Mutating a minibinder against the glycine cleavage H protein

An exposed strand poses a mixed chemical problem for a binder. Its backbone offers hydrogen bonds in a fixed geometry, while the surrounding side chains and loops present greasy and polar groups side by side. The site considered here was of this kind, on the lipoyl-binding domain of the glycine cleavage system H protein from Acinetobacter baylyi.

Target sequence: LIVTGISDHAQDALGDLVYVEVPEVGSHMTAGTQAGVVESVKTASDIHAPVSGTVVEVNTALEDDPDFINDEPYGKGWIYKMK

Starting 73-residue minibinder: DRIRRRMVRFLRRNPGNAEPIMKDGIPIFVLPESKGVVGTYIHFEPADYDLFTDQDVDDILQEALDTWRRLLQ

Predicted starting complex, target first:
């Protein structure tokens, strides 16, 4: 599986996240299209898929704790897995 | 280790804005933020390393880099 999330620099620039829209399991992502949304207190931004594939798992913990992305962007803050 | 070496080799042949980092022994390919595009990363799940050929890794990294170049235009 390929694991995807937003970078440490991205979470720092966005600030504290309050909502994350994860993609739907089973959906097909085309590279460069919207895979989801991250929303901070400042703004909402689209997450773009870097590669094409099918979503097989999403991080449901982000529904309750979007700040995992702020705290561990490369760890608990992963967003989805595909292929 | 094979995955890390492929990422490093790929970036030596294709210098650009992407960078490899290591987190807890896992090599991560980071696609930087610019022009309103949120910075994104990919990595290969370590349990699945045997499922990715060297060519699969190269193809995936190339697609990611090409995609990001297009988004940052």

All structures and outcomes were computed, so the verdicts describe predicted interface quality, untested by experiment.

In the starting model, the binder's third strand and adjoining loops ran along the target, with binder G39, Y41, H43 and E45 making backbone hydrogen bonds to target S7, G5, V3 and L1, respectively. The binder's first two strands covered target Y74, and its second helix lay across target A31, H48 and P50. Each mutant was made from, and compared with, the best design so far, called the baseline. Mutations always refer to the binder.

The first mutant combined I42H and T67L and came out behind in the prediction. On the third strand, I42 had rested against target I2 and P50, which the more polar histidine only grazed. In the second helix, leucine reached target G32 but lacked threonine's hydroxyl for bonding to the target P50 backbone. Binder W68 also lost its hold on target H48 and P50. Either mutation could have been responsible.

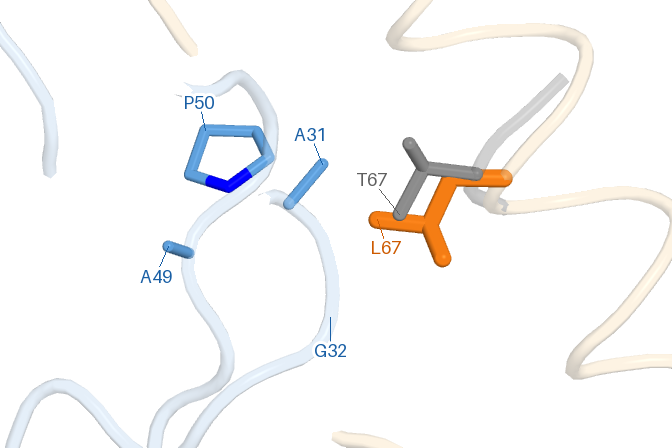
T67L is shown beside target A31, G32, A49 and P50, with the old side chain in gray, the new one in orange and target residues in blue. Only one of the repeated predictions is pictured each time, with dashes for its possible hydrogen bonds; the discussion ignores those that don't recur across predictions.

P20L alone came out ahead in the prediction and became the baseline. Neither residue at this first-strand position made steady contact with the target, so the contacts did not explain the gain. Proline lacks a backbone NH and often fits strands poorly, so leucine may have helped the binder's own fold.

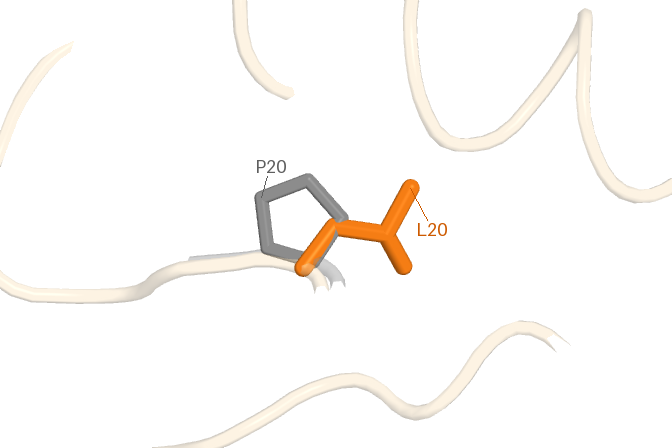
P20L is shown with no target residue close enough to draw.

Together, I60V, E63R and A64P fell behind the new baseline. All lay in the second helix. Valine still touched target I2, and proline pressed closer to target P50 and V51, but arginine gave up glutamate's contact with target V51 and its bond to the S52 backbone. Binder T67 also let go of target P50. A proline may have distorted the helix, although its effect was not isolated.

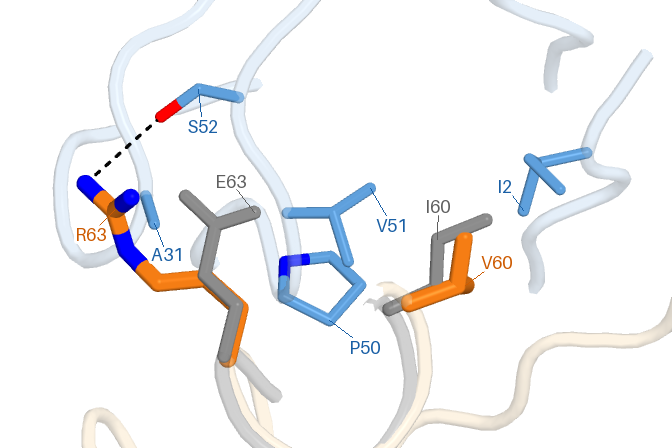
E63R and I60V are shown with target I2, A31, P50, V51 and S52.

The prediction put E45F level with the baseline, and it was not kept. In the loop after the third strand, phenylalanine preserved the backbone bond to target L1 and exchanged a salt bridge with target K81 for packing against target V3. The nonpolar contact may have offset the lost charge pair.

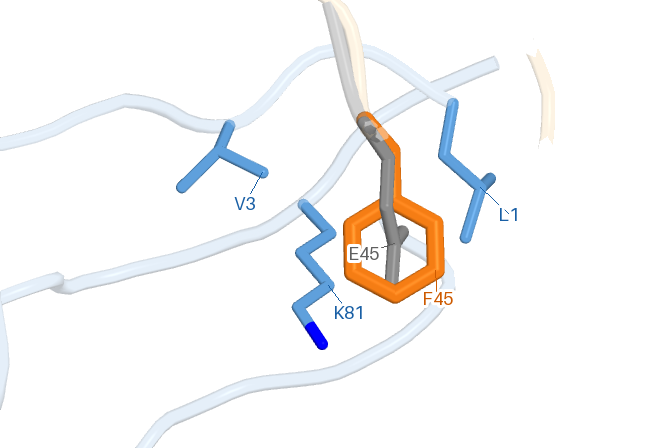
E45F is shown near target L1, V3 and K81.

With G39Y and H43Y, the design came out behind. The backbone bonds to target S7 and V3 survived, and neither tyrosine found a new partner. Further away, binder W68 lost contact with target H48 and P50, suggesting that the added bulk altered how the helix sat.

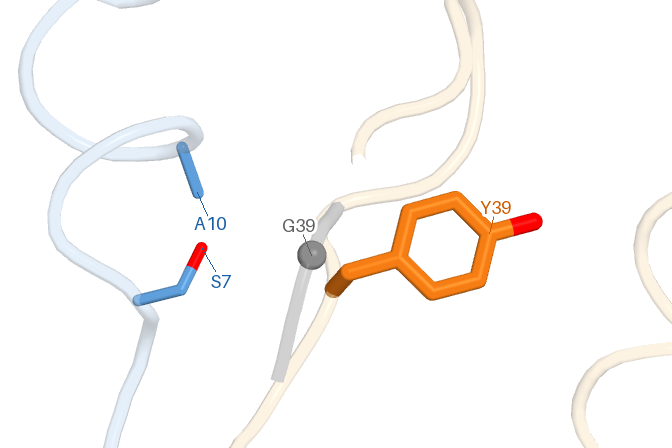
G39Y is shown with target S7 and A10.

Pairing Y41W with E45D produced a tie, leaving the baseline unchanged. On the third strand, tryptophan kept tyrosine's contacts, reached target V3 and W78, and added a hydrogen bond to the target I6 backbone. The shorter aspartate lost the salt bridge to target K81. Gain and loss might have cancelled, or both might have mattered little.

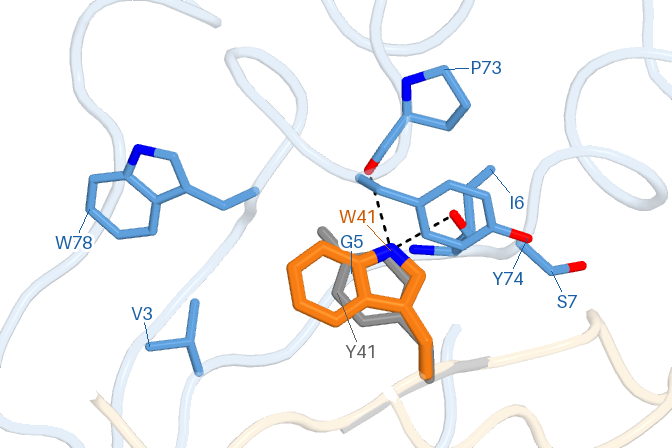
Y41W is shown among target V3, G5, I6, S7, P73, Y74 and W78.

E63D came out even in the prediction and was set aside. Shortening this helix side chain kept its contact with target V51 but removed its packing on target A31 and its hydrogen bonding to target S52. Those bonds apparently contributed little, as often happens where water can substitute.

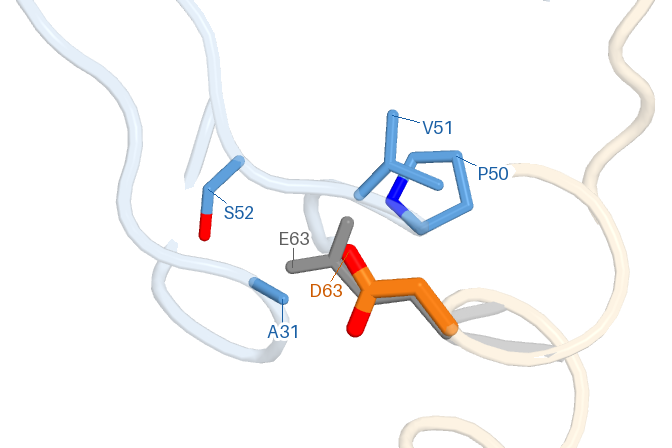
E63D is shown beside target A31, P50, V51 and S52.

Y41W returned alongside H43R, and this mutant also finished level and was not adopted. Tryptophan again spread onto target V3 and W78, while arginine preserved histidine's backbone bond and packing with target V3. In neither pairing did the larger ring's wider footprint bring a better prediction.

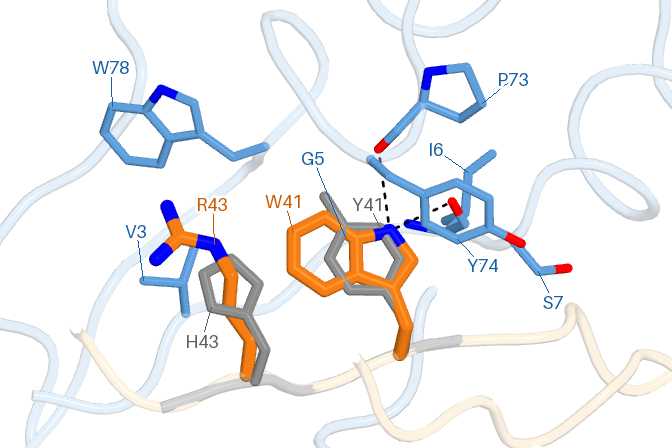
Y41W and H43R are shown with target residues including V3, I6, P73, Y74 and W78.

T40I with I60T came out ahead, and both were carried forward. In the baseline, third-strand T40 had only brushed the target, whereas isoleucine settled against target I6 and P50. The opposite swap in the helix loosened contact with target I2, and binder F52 gained contact with target L1. Isoleucine suits both a strand and a nonpolar patch, making T40I the likelier contributor, though it was never tested alone.

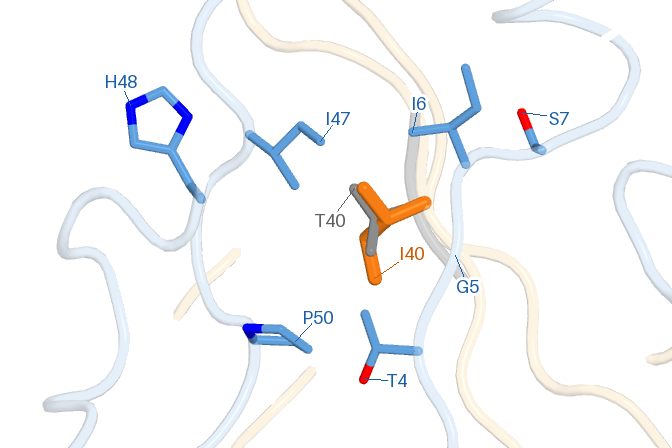
T40I is shown among target T4, G5, I6, S7, I47, H48 and P50.

The single mutation L71N landed behind this baseline in the prediction. Near the end of the second helix, leucine had covered target G32 and H48, while asparagine scarcely reached H48. Binder W68 lost target H48 and P50 as well. Leucine's nonpolar bulk probably helped seat this end of the helix.

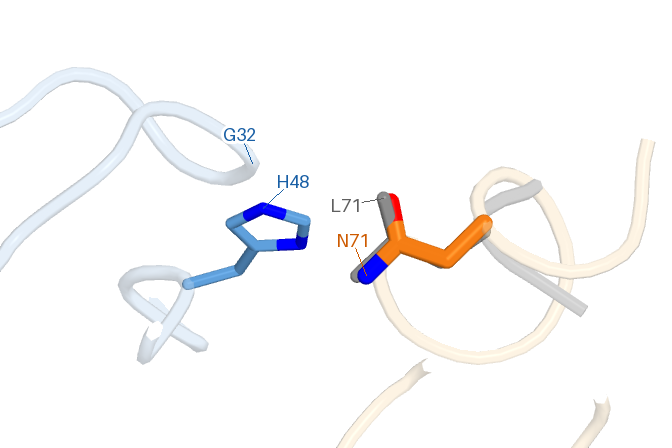
L71N is shown next to target G32 and H48.

A mutant carrying G39Y, I40E and H43R came out far behind. Tyrosine added contact with target H9, and arginine held on to target V3. Glutamate abandoned isoleucine's packing on target I6 and P50, instead touching target I47 and bonding to the H48 backbone. Stripping water from a charge in a greasy spot is costly and plausibly hurt here, but G39Y had also appeared in an earlier losing mutant.

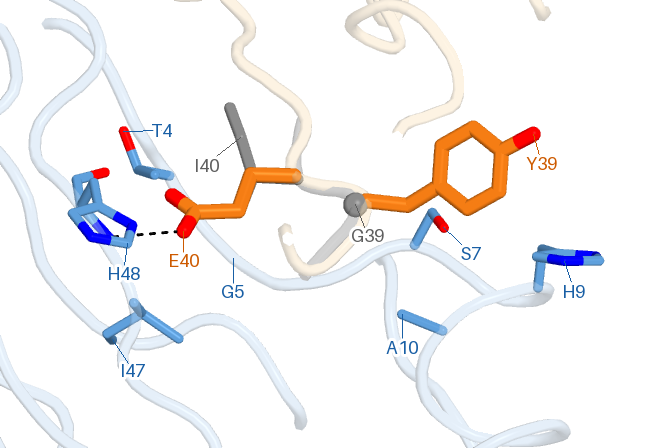
I40E and G39Y are shown with target T4, G5, S7, H9, A10, I47 and H48.

H43Y plus E45D drew level, so the baseline stood. Tyrosine kept the contacts with target V3, and aspartate retained both the backbone bond to target L1 and, this time, the salt bridge to target K81. This tolerance of H43Y hinted that G39Y had been the problem when the two were paired, although the baseline had since changed.

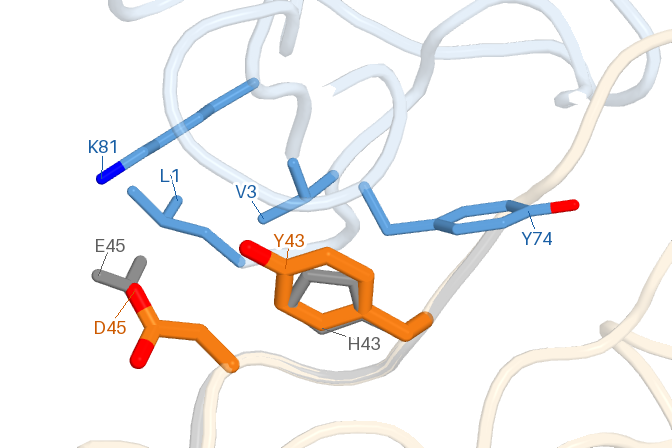
E45D and H43Y are shown near target L1, V3, Y74 and K81.

The prediction placed E45M with L71Y behind. Methionine lay against target L1, V3 and K81 without a salt bridge. Tyrosine stayed on target H48 but replaced leucine's packing on target G32 with a hydrogen bond to its backbone. Since losing the salt bridge had been tolerated before, suspicion fell mainly on L71Y.

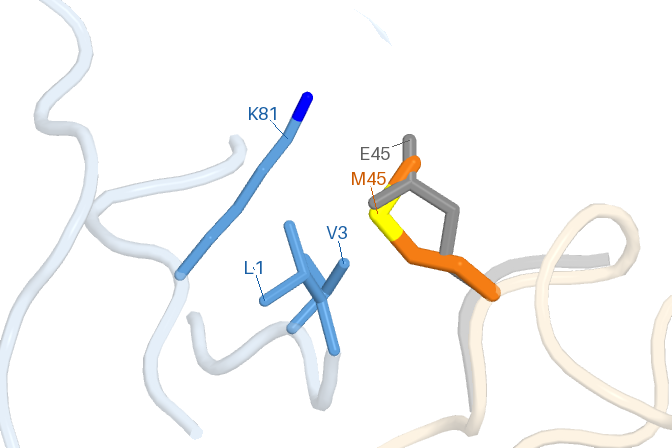
E45M is shown with target L1, V3 and K81.

Combining I42L, T67V and W68Q left the design behind the baseline. Leucine kept target I2 and P50 but lost T4. Valine, shaped like threonine but without its hydroxyl, lost both the packing and the hydrogen bond at target P50. Glutamine made no lasting contact where tryptophan had covered target H48 and P50. The losses along the helix offered a plausible explanation, without singling out one mutation.

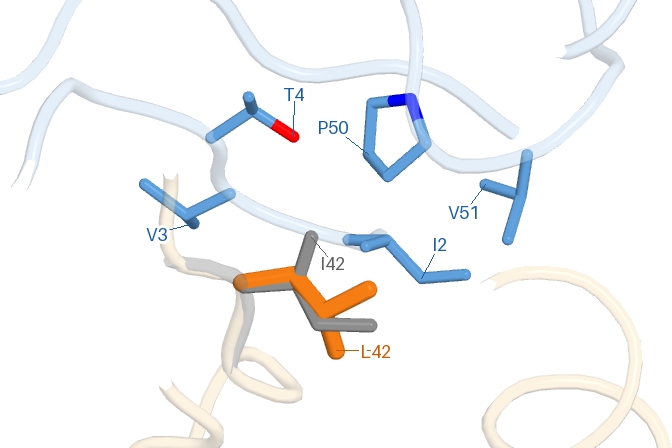
I42L is shown among target I2, V3, T4, P50 and V51.

G39L, I42N and H43L together came out far behind in the prediction. The leucines preserved the backbone bonds to target S7 and V3, and binder L39 touched target H9. Asparagine bonded to target T4 but put a polar amide against nonpolar target I2 and P50, probably a poor exchange for isoleucine. Binder F52 also lost target I2, and binder W68 lost target H48, so the disturbance extended beyond the strand.

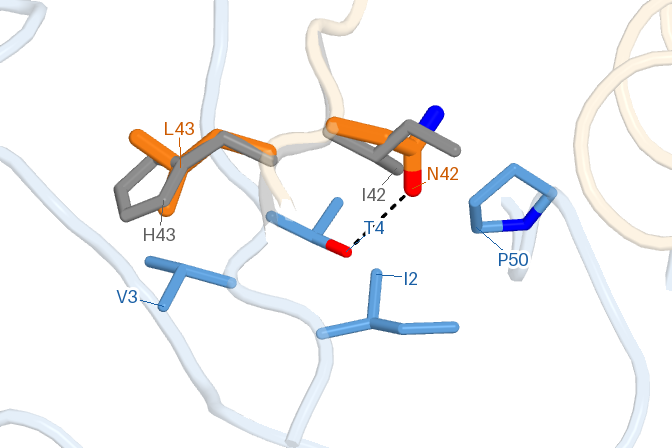
I42N and H43L are shown beside target I2, V3, T4 and P50.

K35P tied with the baseline and was not retained. Neither lysine nor proline engaged the target steadily from this loop, which seemed able to accommodate proline's restricted backbone.

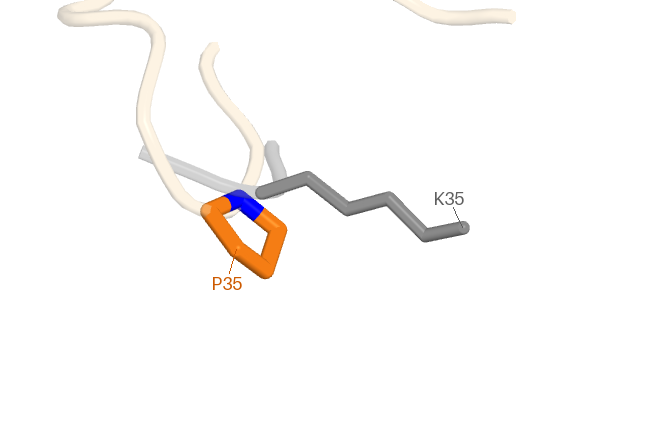
K35P is shown without target residues, none being near enough to draw.

The combination of D1S, E45D and Y49R came out ahead in the prediction and became the baseline. Binder loop positions 1 and 49 had no stable target contact before or after. Aspartate kept the bond to target L1 and the salt bridge to K81, while its packing shifted from target K81 to V3. These contacts did not readily explain the gain. E45D had previously appeared only in ties, so the other mutations may have helped, perhaps by making the binder's net charge more positive.

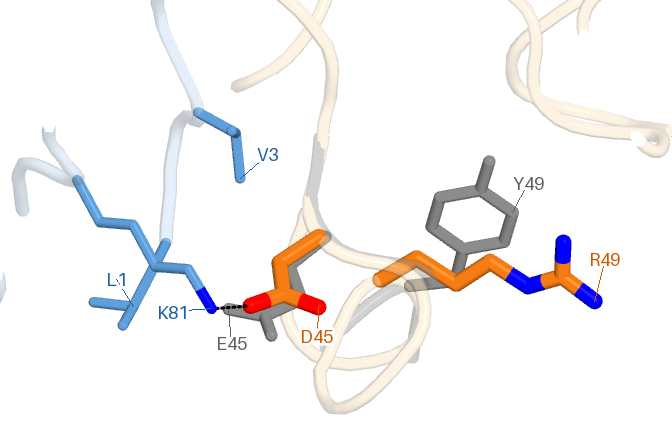
E45D and Y49R are shown with target L1, V3 and K81.

L31F with I42A came out behind that baseline. On the second strand, leucine had only skimmed target P50, and phenylalanine found no steady partner. Alanine lost isoleucine's contact with target P50 and hardly reached I2, probably leaving a gap. Binder K23 also slipped off target Y74.

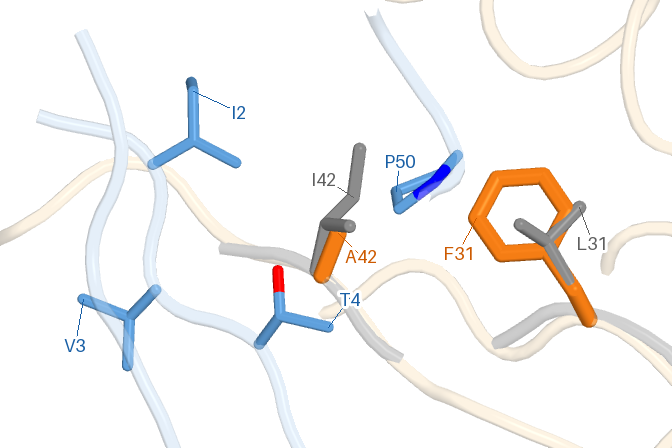
I42A and L31F are shown with target I2, V3, T4 and P50.

The best design overall therefore carried P20L, T40I, I60T, D1S, E45D and Y49R, and it came out far ahead of the starting design, with a confidently predicted interface.

Final sequence: SRIRRRMVRFLRRNPGNAELIMKDGIPIFVLPESKGVVGIYIHFDPADRDLFTDQDVDDTLQEALDTWRRLLQ

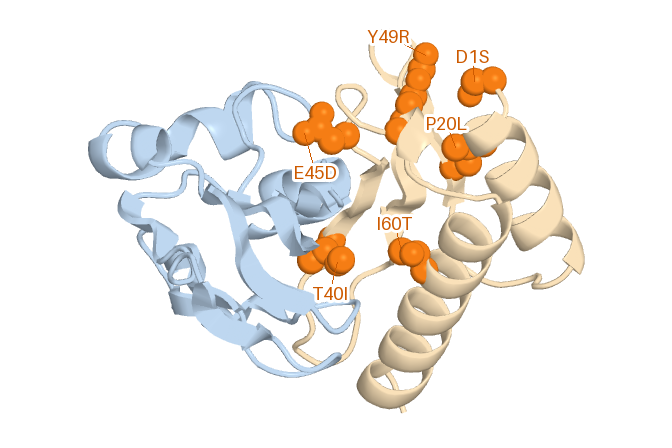
The final complex is shown with the target in pale blue, the binder in pale orange and side chains that differ from the start as orange spheres.

Overall, the predictions favored a binder strand paired with the backbone of target L1 through S7, supported by nonpolar packing around target I2, I6 and P50. They favored isoleucine at binder positions 40 and 42. Glutamate at 40 and every replacement at 42, even leucine, appeared only in losing mutants, though always with other mutations. Tyrosine or tryptophan served at binder position 41, against target P73 and Y74. In the binder's helix, the preferred set was T67 for its hydroxyl, W68 for its broad ring over target H48 and P50, and L71 for packing on target G32 and H48.

The predictions were more permissive at binder positions 43 and 45, whose backbone bonds survived every substitution, and accepted a shorter acid at 63. They also rewarded leucine over proline at binder position 20, away from the interface. They argued against polar or undersized side chains in the nonpolar patch, against loosening the end of the helix and, more tentatively, against bulk in place of binder G39 or proline within the second helix.